A binder for this site on the large ribosomal subunit protein uL24 from Mycoplasmatota had to reconcile two kinds of chemistry. Exposed aromatic and aliphatic side chains on the target's strands offered nonpolar surface, but around them lay lysines, whose charges need water or a polar partner.

Target sequence: MNVKTKLRKNDDVIVIAGAYKGQRGQILNLFPKTNKATVKGVNVVTKHKKPTQQDQKGGIDTFEAPIHLSNLALALNKGKNANNQTTKLRIDVRNDGKKVIRTRIAKKSGKAV

Starting binder, a 64-residue minibinder with two helices: SDDDRAARLAELIMEMHPELQEMQAEVARTGSPAARRAYEAYVELFDAMIDMYHNMVKRLDDNQ

A model of the two together, with the target as the first chain:
């Protein structure tokens, strides 16, 4: 069962296990088939630029290596500090007579996120 | 799919990174011109793959 497929691009997450435990950032990309995601500023690798290429323009010279979704959790606090509280997620499915509405619910609070 | 290709490229980049570090250490240890040329060629490939990855991810974002 893939517990972390409920995470979405741009979610604010905290690394809860592994070498980068405690680091925080927004999800950049999700790779559901391998159960991995990239997180801004976490597990960063930089291009090895040659000295003669100092005027490179428009390029992105960093790469966030993918982290397994089991090592990530949605952060509850808005801000970047102090209370790195996390929650697991469940999907609430409701039918209002016209369409199916899927809502992501924080298990710790019971509130939609 | 494009998600699968991007994920595979990301994994390949991560496999190349420690190899680059080992090649850089070899150049530093030996001063070998041949080792330096091999390292610099691999760096160019590594950097190009990072560019390719970002282009692939950008296309995914633009198509969504």

All structures and binding outcomes described here were computational estimates, and none was measured. Each design was compared with the current lead, initially the starting binder.

The first design, Ala7Ser + Ile13Met, altered two first-helix residues that rested on the target's Phe31 and Phe63, respectively. It was expected to hurt binding severely, and no reliable complex was predicted. Added polarity or a more flexible chain may have disturbed the packing on these rings.

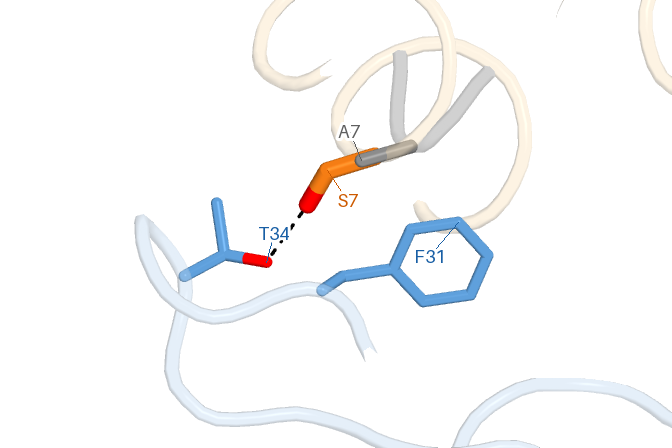
Ala7Ser near the target's Phe31 and Thr34, with the old side chain gray, the new one orange and target residues blue. Only one of the repeated predictions is pictured each time, with dashes for its possible hydrogen bonds; only those that persist from model to model count as bonds in the text.

Glu40Asp + Ile50Leu changed the second helix, where Glu40 had no stable partner and Ile50 lay against the target's Lys47 and Phe63. This pair too was expected to hurt badly, leaving the binder's placement uncertain. Leucine branches farther from the backbone than isoleucine and may have fitted less well.

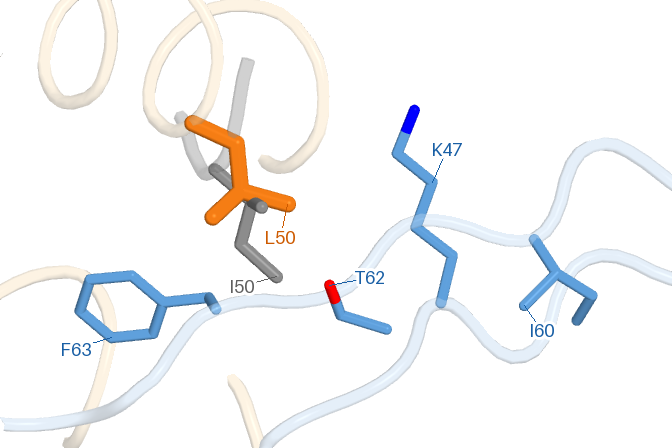
Ile50Leu beside the target's Lys47, Ile60, Thr62 and Phe63.

Asp47Glu + Ile50Val involved the same isoleucine and a second-helix aspartate that touched the target's Lys47 and His48, hydrogen-bonding to the latter's backbone. The expected harm was large, with no dependable docking. Lengthening one side chain while shortening the other could have spoiled both contacts.

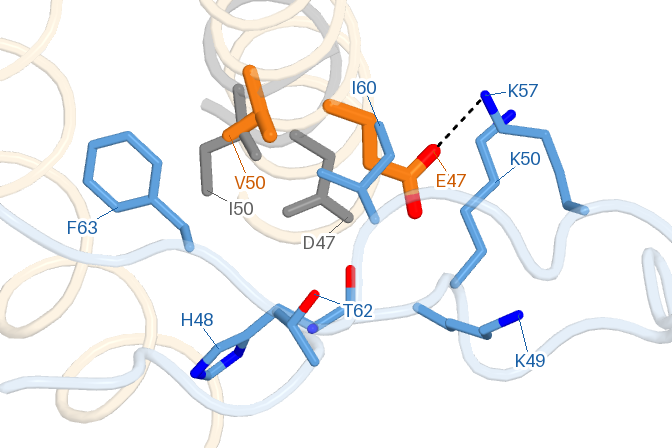
Asp47Glu + Ile50Val near the target's His48, Lys49, Lys50 and Phe63.

Tyr53Met + His54Asp came next. On the second helix, Tyr53 contacted the target's Phe31 and Phe63, while His54 met its Ile60 and hydrogen-bonded to its Thr62 backbone. Replacing them was expected to hurt greatly. No trustworthy arrangement emerged, perhaps because two packing rings had gone at once.

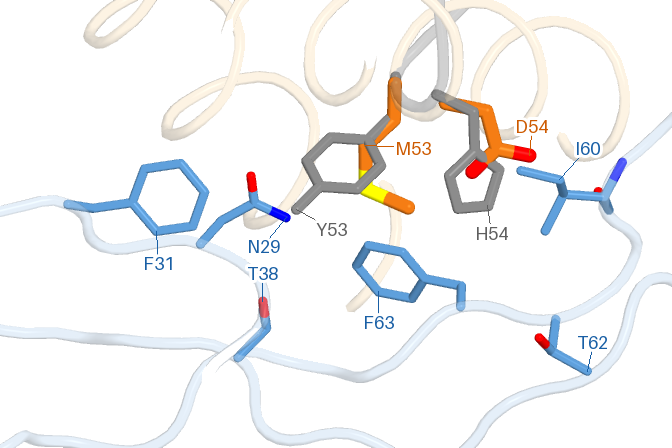
Tyr53Met + His54Asp, laid onto the earlier pose, with the target's Phe31, Ile60, Thr62 and Phe63.

Asp47His + His54Met replaced both residues that hydrogen-bonded to the target's backbone, at His48 and Thr62. Binding was expected to suffer heavily, and the complex was poorly defined. Such bonds demand precise geometry, which a bulkier ring and a thioether might not have supplied.

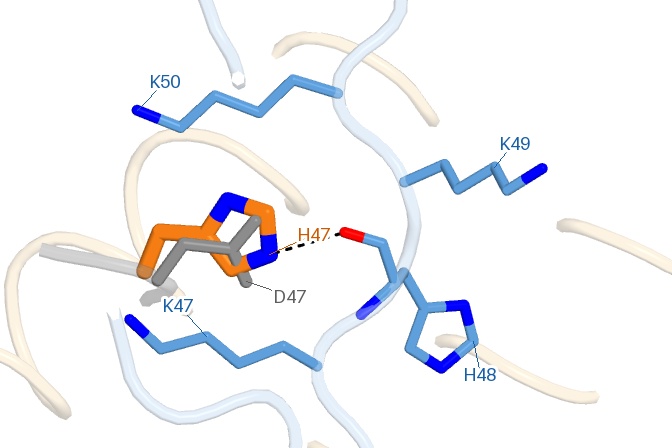
Asp47His beside the target's Lys47, His48, Lys49 and Lys50.

Glu11Ala + Ile50Met targeted a first-helix salt bridge to the target's Lys36, along with the isoleucine on its Lys47 and Phe63. The design was expected to hurt markedly and gave no credible binding mode. Three replacements of Ile50 had now fared poorly, suggesting a shape preference, although each had a companion mutation.

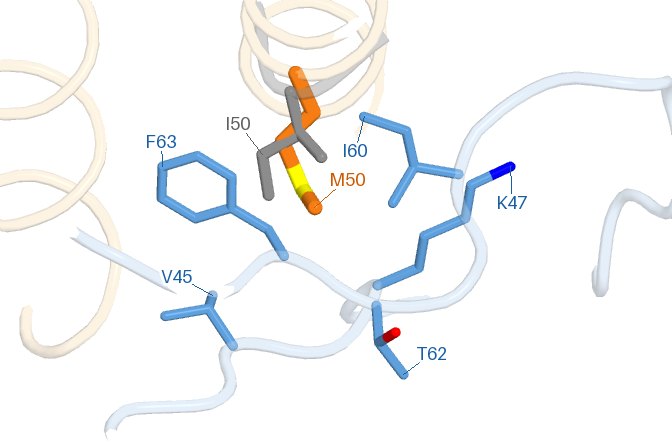
Ile50Met among the target's Val45, Lys47, Ile60 and Phe63.

Asp4Asn + Ala7Asn + Glu11Asp ran along the first helix, whose original residues paired with the target's Lys33, touched its Phe31 and paired with its Lys36, respectively. A large loss was expected, and the binder found no convincing position. Removing one charge and shortening another's reach plausibly weakened both salt bridges.

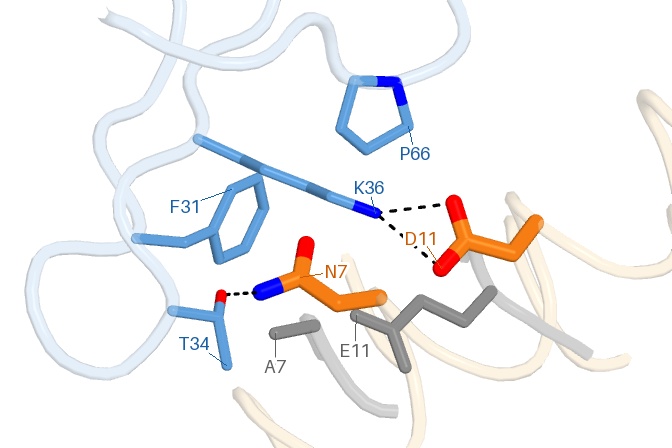
Ala7Asn + Glu11Asp near the target's Phe31, Thr34, Lys36 and Pro66.

In Asp3Trp + Asp47Glu + Val57Gln, the outgoing residues grazed the target's Phe31, bonded to its His48 backbone and rested on its Asn29, respectively. The trio was expected to hurt sharply, again without a reliable complex. Glu47 recurred as a suspect but was not isolated, and the starting binder remained the current lead.

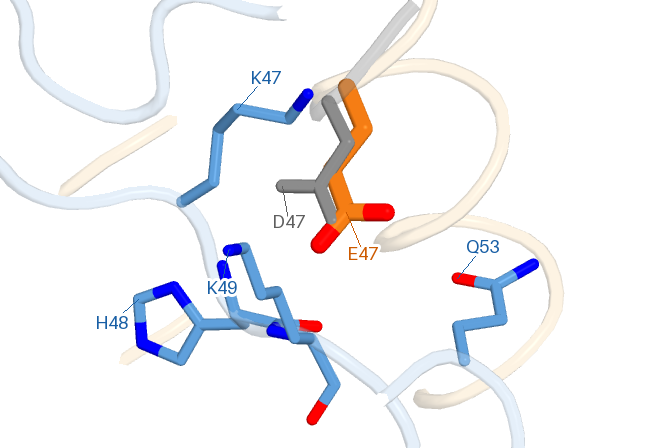
Asp47Glu, laid onto the earlier pose, with the target's Lys47, His48, Lys49 and Gln53.

Asp3Glu + Tyr53Trp changed the first-helix aspartate that brushed the target's Phe31 and the tyrosine on its Phe31 and Phe63. This design was expected to help and became the current lead. Glu3 packed against the target's Phe31 and Lys33 and hydrogen-bonded to the backbone of its Lys33 and Thr34. Trp53 kept both phenylalanine contacts and added the target's Pro66. Greater reach at either position may have outweighed the loss of Glu11's salt bridge and of the binder's Ala6 and Ala7 contacts.

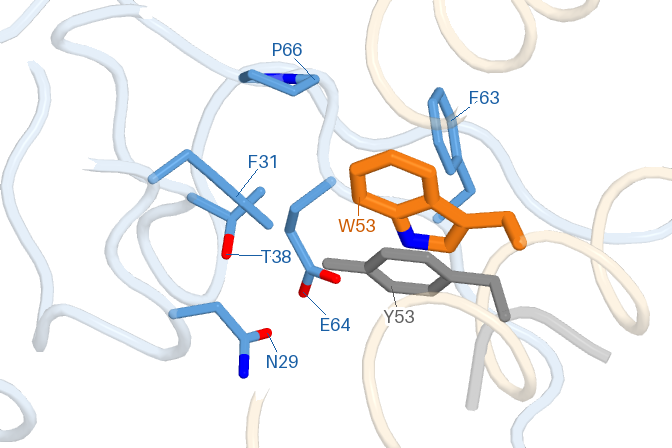
Tyr53Trp with the target's Phe31, Thr38, Phe63 and Pro66.

Glu40Gln + Trp53Ile exchanged a glutamate without a steady partner and the newly installed tryptophan on the target's Phe31, Phe63 and Pro66. Severe harm was expected, and the docking became uncertain. Isoleucine was probably too small to span that patch.

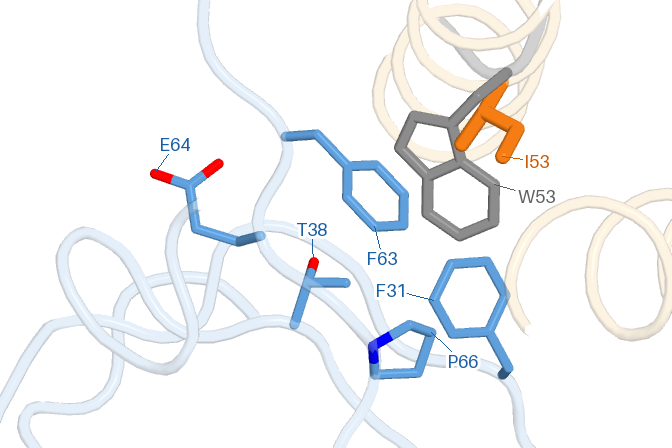
Trp53Ile, laid onto the earlier pose, with the target's Phe31, Thr38, Phe63 and Pro66.

Ala10Pro + Glu44Asp altered a first-helix alanine against the target's Phe63 and Pro66, and a second-helix glutamate then lacking a stable contact. These mutations were expected to hurt considerably, with no well-defined complex. Proline lacks a backbone amide hydrogen and may have distorted the helix at the interface.

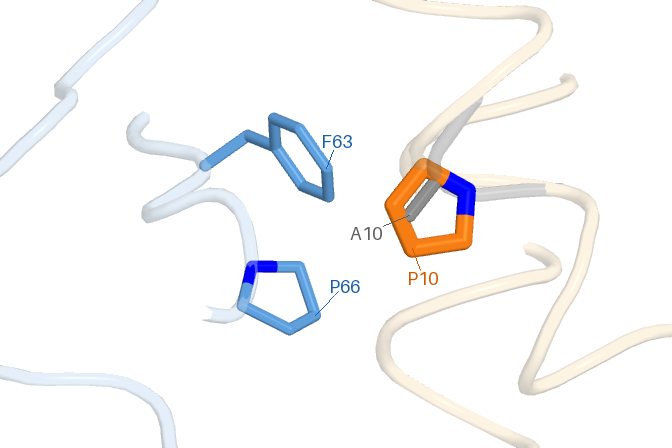
Ala10Pro, laid onto the earlier pose, beside the target's Phe63 and Pro66.

Val43Ala + Arg59Glu + Leu60Tyr lay on the second helix, where Val43 touched the target's His48, Arg59 had no regular partner and Leu60 met the target's Phe31. The combination was expected to help and was carried forward as the current lead. Ala43 and Tyr60 kept those partners, and Glu59 found none. The binder's Tyr39 and Asp47 gained packing on the target's His48, though Asp47 lost a hydrogen bond to its Lys49 backbone. Aromatic packing, extra room near the histidine or a more negative charge could each have contributed.

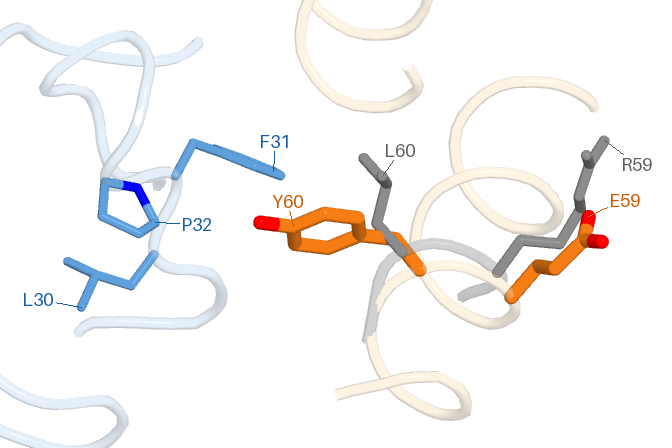
Leu60Tyr + Arg59Glu near the target's Leu30, Phe31 and Pro32.

Ala7Met + Asp47Asn replaced an alanine that no longer made steady contact and the aspartate on the target's Lys47 and His48. An improvement was expected, making this the current lead. Met7 reached the target's Phe31, Thr34, Lys36 and Pro66, while Asn47 preserved the packing and backbone hydrogen bond, although the binder's Phe46 lost touch with the target's His48. Methionine may have filled unused space, and position 47 apparently did not require a charge.

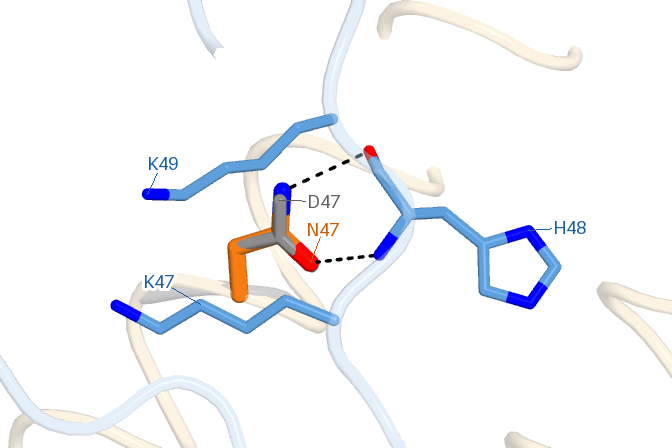
Asp47Asn beside the target's Lys47, His48 and Lys49.

Met7Phe + Asn47Gln revisited both positions, one spanning the target's Phe31, Thr34, Lys36 and Pro66, the other holding its Lys47 and His48. The pair was expected to hurt greatly. Phe7 retained only the target's Lys36, Gln47 only its Lys47, and the binder's Glu40 stopped packing on the target's Lys50. The rigid ring probably fitted poorly, while glutamine, like glutamate, seemed too long for the backbone bond.

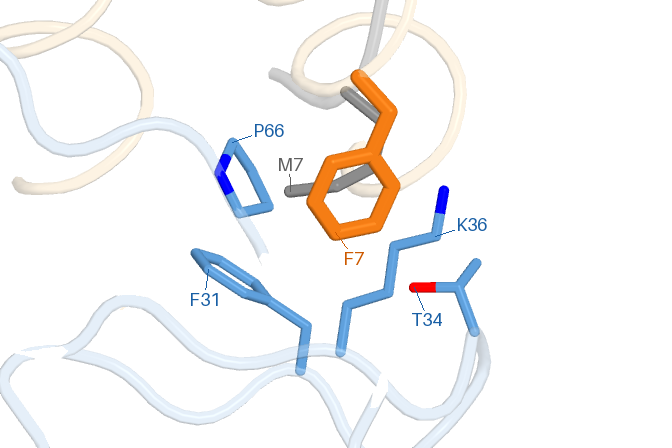
Met7Phe with the target's Phe31, Thr34, Lys36 and Pro66.

Ser1Asp + Phe46Asp changed the unengaged amino terminus and a second-helix ring on the target's Val45. Here the expected damage was large. Asp1 only skimmed the target's Lys33, Asp46 made no lasting contact, and Glu40 again lost its packing, though the binder's Ala43 regained the target's His48. A carboxylate was likely a poor substitute beside nonpolar valine.

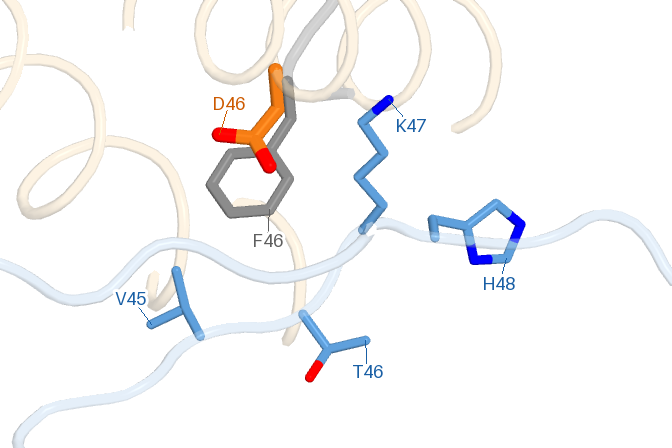
Phe46Asp near the target's Val45, Thr46, Lys47 and His48.

Glu40Tyr + Asp61Glu altered a glutamate by now salt-bridged to the target's Lys50 and a second-helix aspartate hydrogen-bonded to its Asn29. Little difference was expected, so the current lead stood. Tyr40 packed on the lysine without the charge pair, while Glu61 kept the hydrogen bond and formed a salt bridge with the target's Lys9. One ion pair may have offset the other.

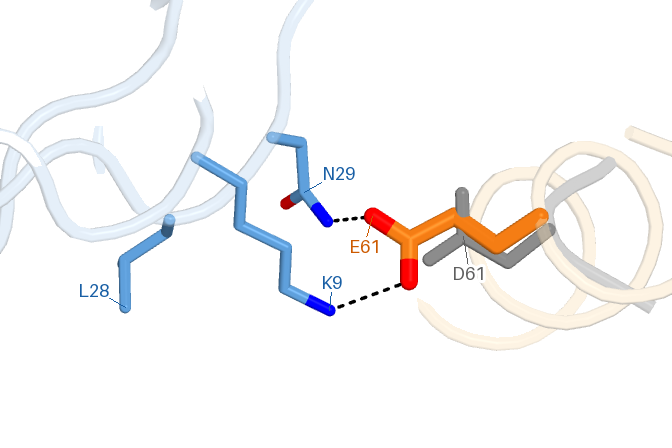
Asp61Glu with the target's Lys9, Leu28 and Asn29.

Glu40Tyr + Val57Leu combined the same change opposite the target's Lys50 with one at the valine on its Asn29. It was expected neither to help nor to hurt appreciably, and was not retained. Tyr40 again gave up the salt bridge, and Leu57 added the target's Phe31. Both positions appeared tolerant, unless their effects cancelled.

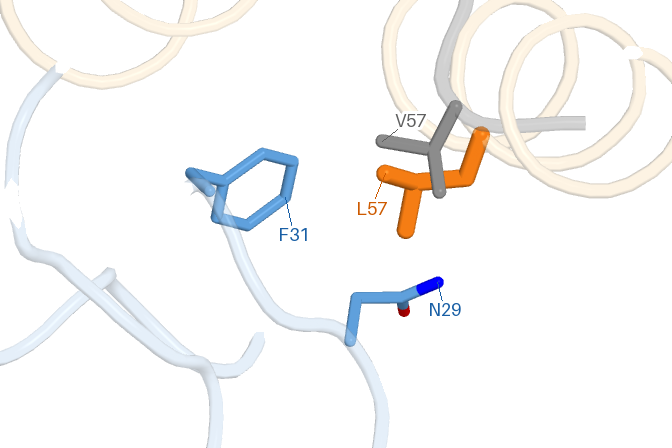
Val57Leu beside the target's Asn29 and Phe31.

Trp53Met + His54Phe replaced the tryptophan, then covering the target's Phe31, Thr38, Phe63 and Pro66, and the histidine on its Ile60 and Thr62 backbone. This design was expected to hurt. Met53 kept only the target's Phe63, and Phe54 retained its Ile60 contact but could not hydrogen-bond. Either loss might have explained the decline.

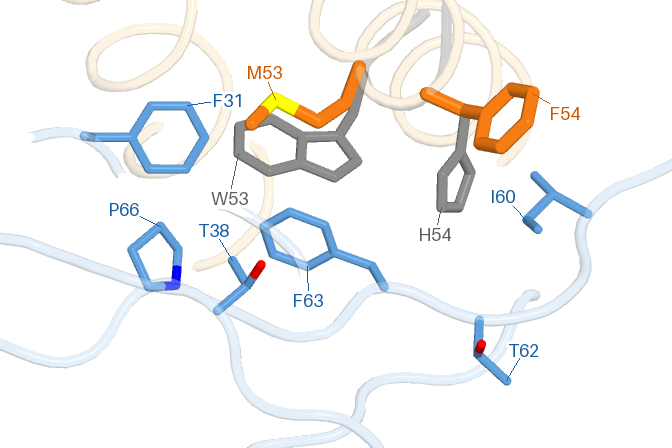
Trp53Met + His54Phe among the target's Phe31, Ile60, Thr62, Phe63 and Pro66.

The best design overall carried Asp3Glu + Ala7Met + Val43Ala + Asp47Asn + Tyr53Trp + Arg59Glu + Leu60Tyr. It had a confidently modelled interface and was predicted to bind far better than the starting binder.

Final sequence: SDEDRAMRLAELIMEMHPELQEMQAEVARTGSPAARRAYEAYAELFNAMIDMWHNMVKEYDDNQ

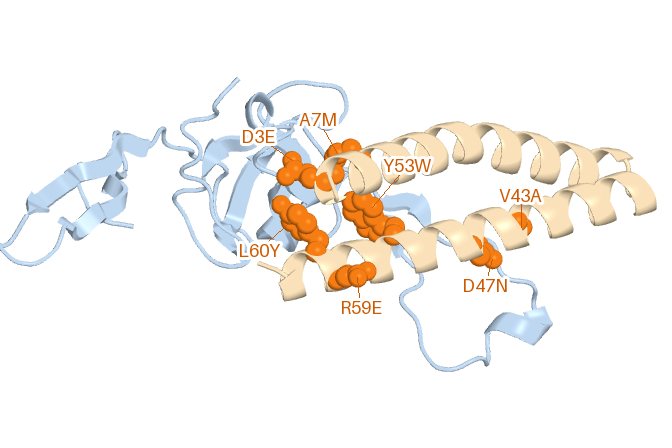
The final complex, with the target pale blue, the binder pale orange and side chains that differ from the start as orange spheres.

Because mutations always came in groups, individual preferences remained inferences. The predictions favored nonpolar coverage of the target's Phe31, Phe63, Pro66 and Val45, supplied by a large aromatic at binder position 53, a flexible methionine at 7, isoleucine at 50 and phenylalanine at 46, with Ala10, Ile13, Met14 and Tyr60 alongside. They also favored side chains sized to hydrogen-bond with the target's backbone: glutamate at 3, asparagine or aspartate at 47, and histidine at 54. Acidic residues met the target's lysines at the margins, where binder positions 40, 57 and 61 allowed some variation. The changes to avoid, by these predictions, were non-aromatic residues at 53, longer side chains at 47, loss of hydrogen bonding at 54, reshaping at 50, a rigid ring or small polar group at 7, charge at 46 and proline within the first helix.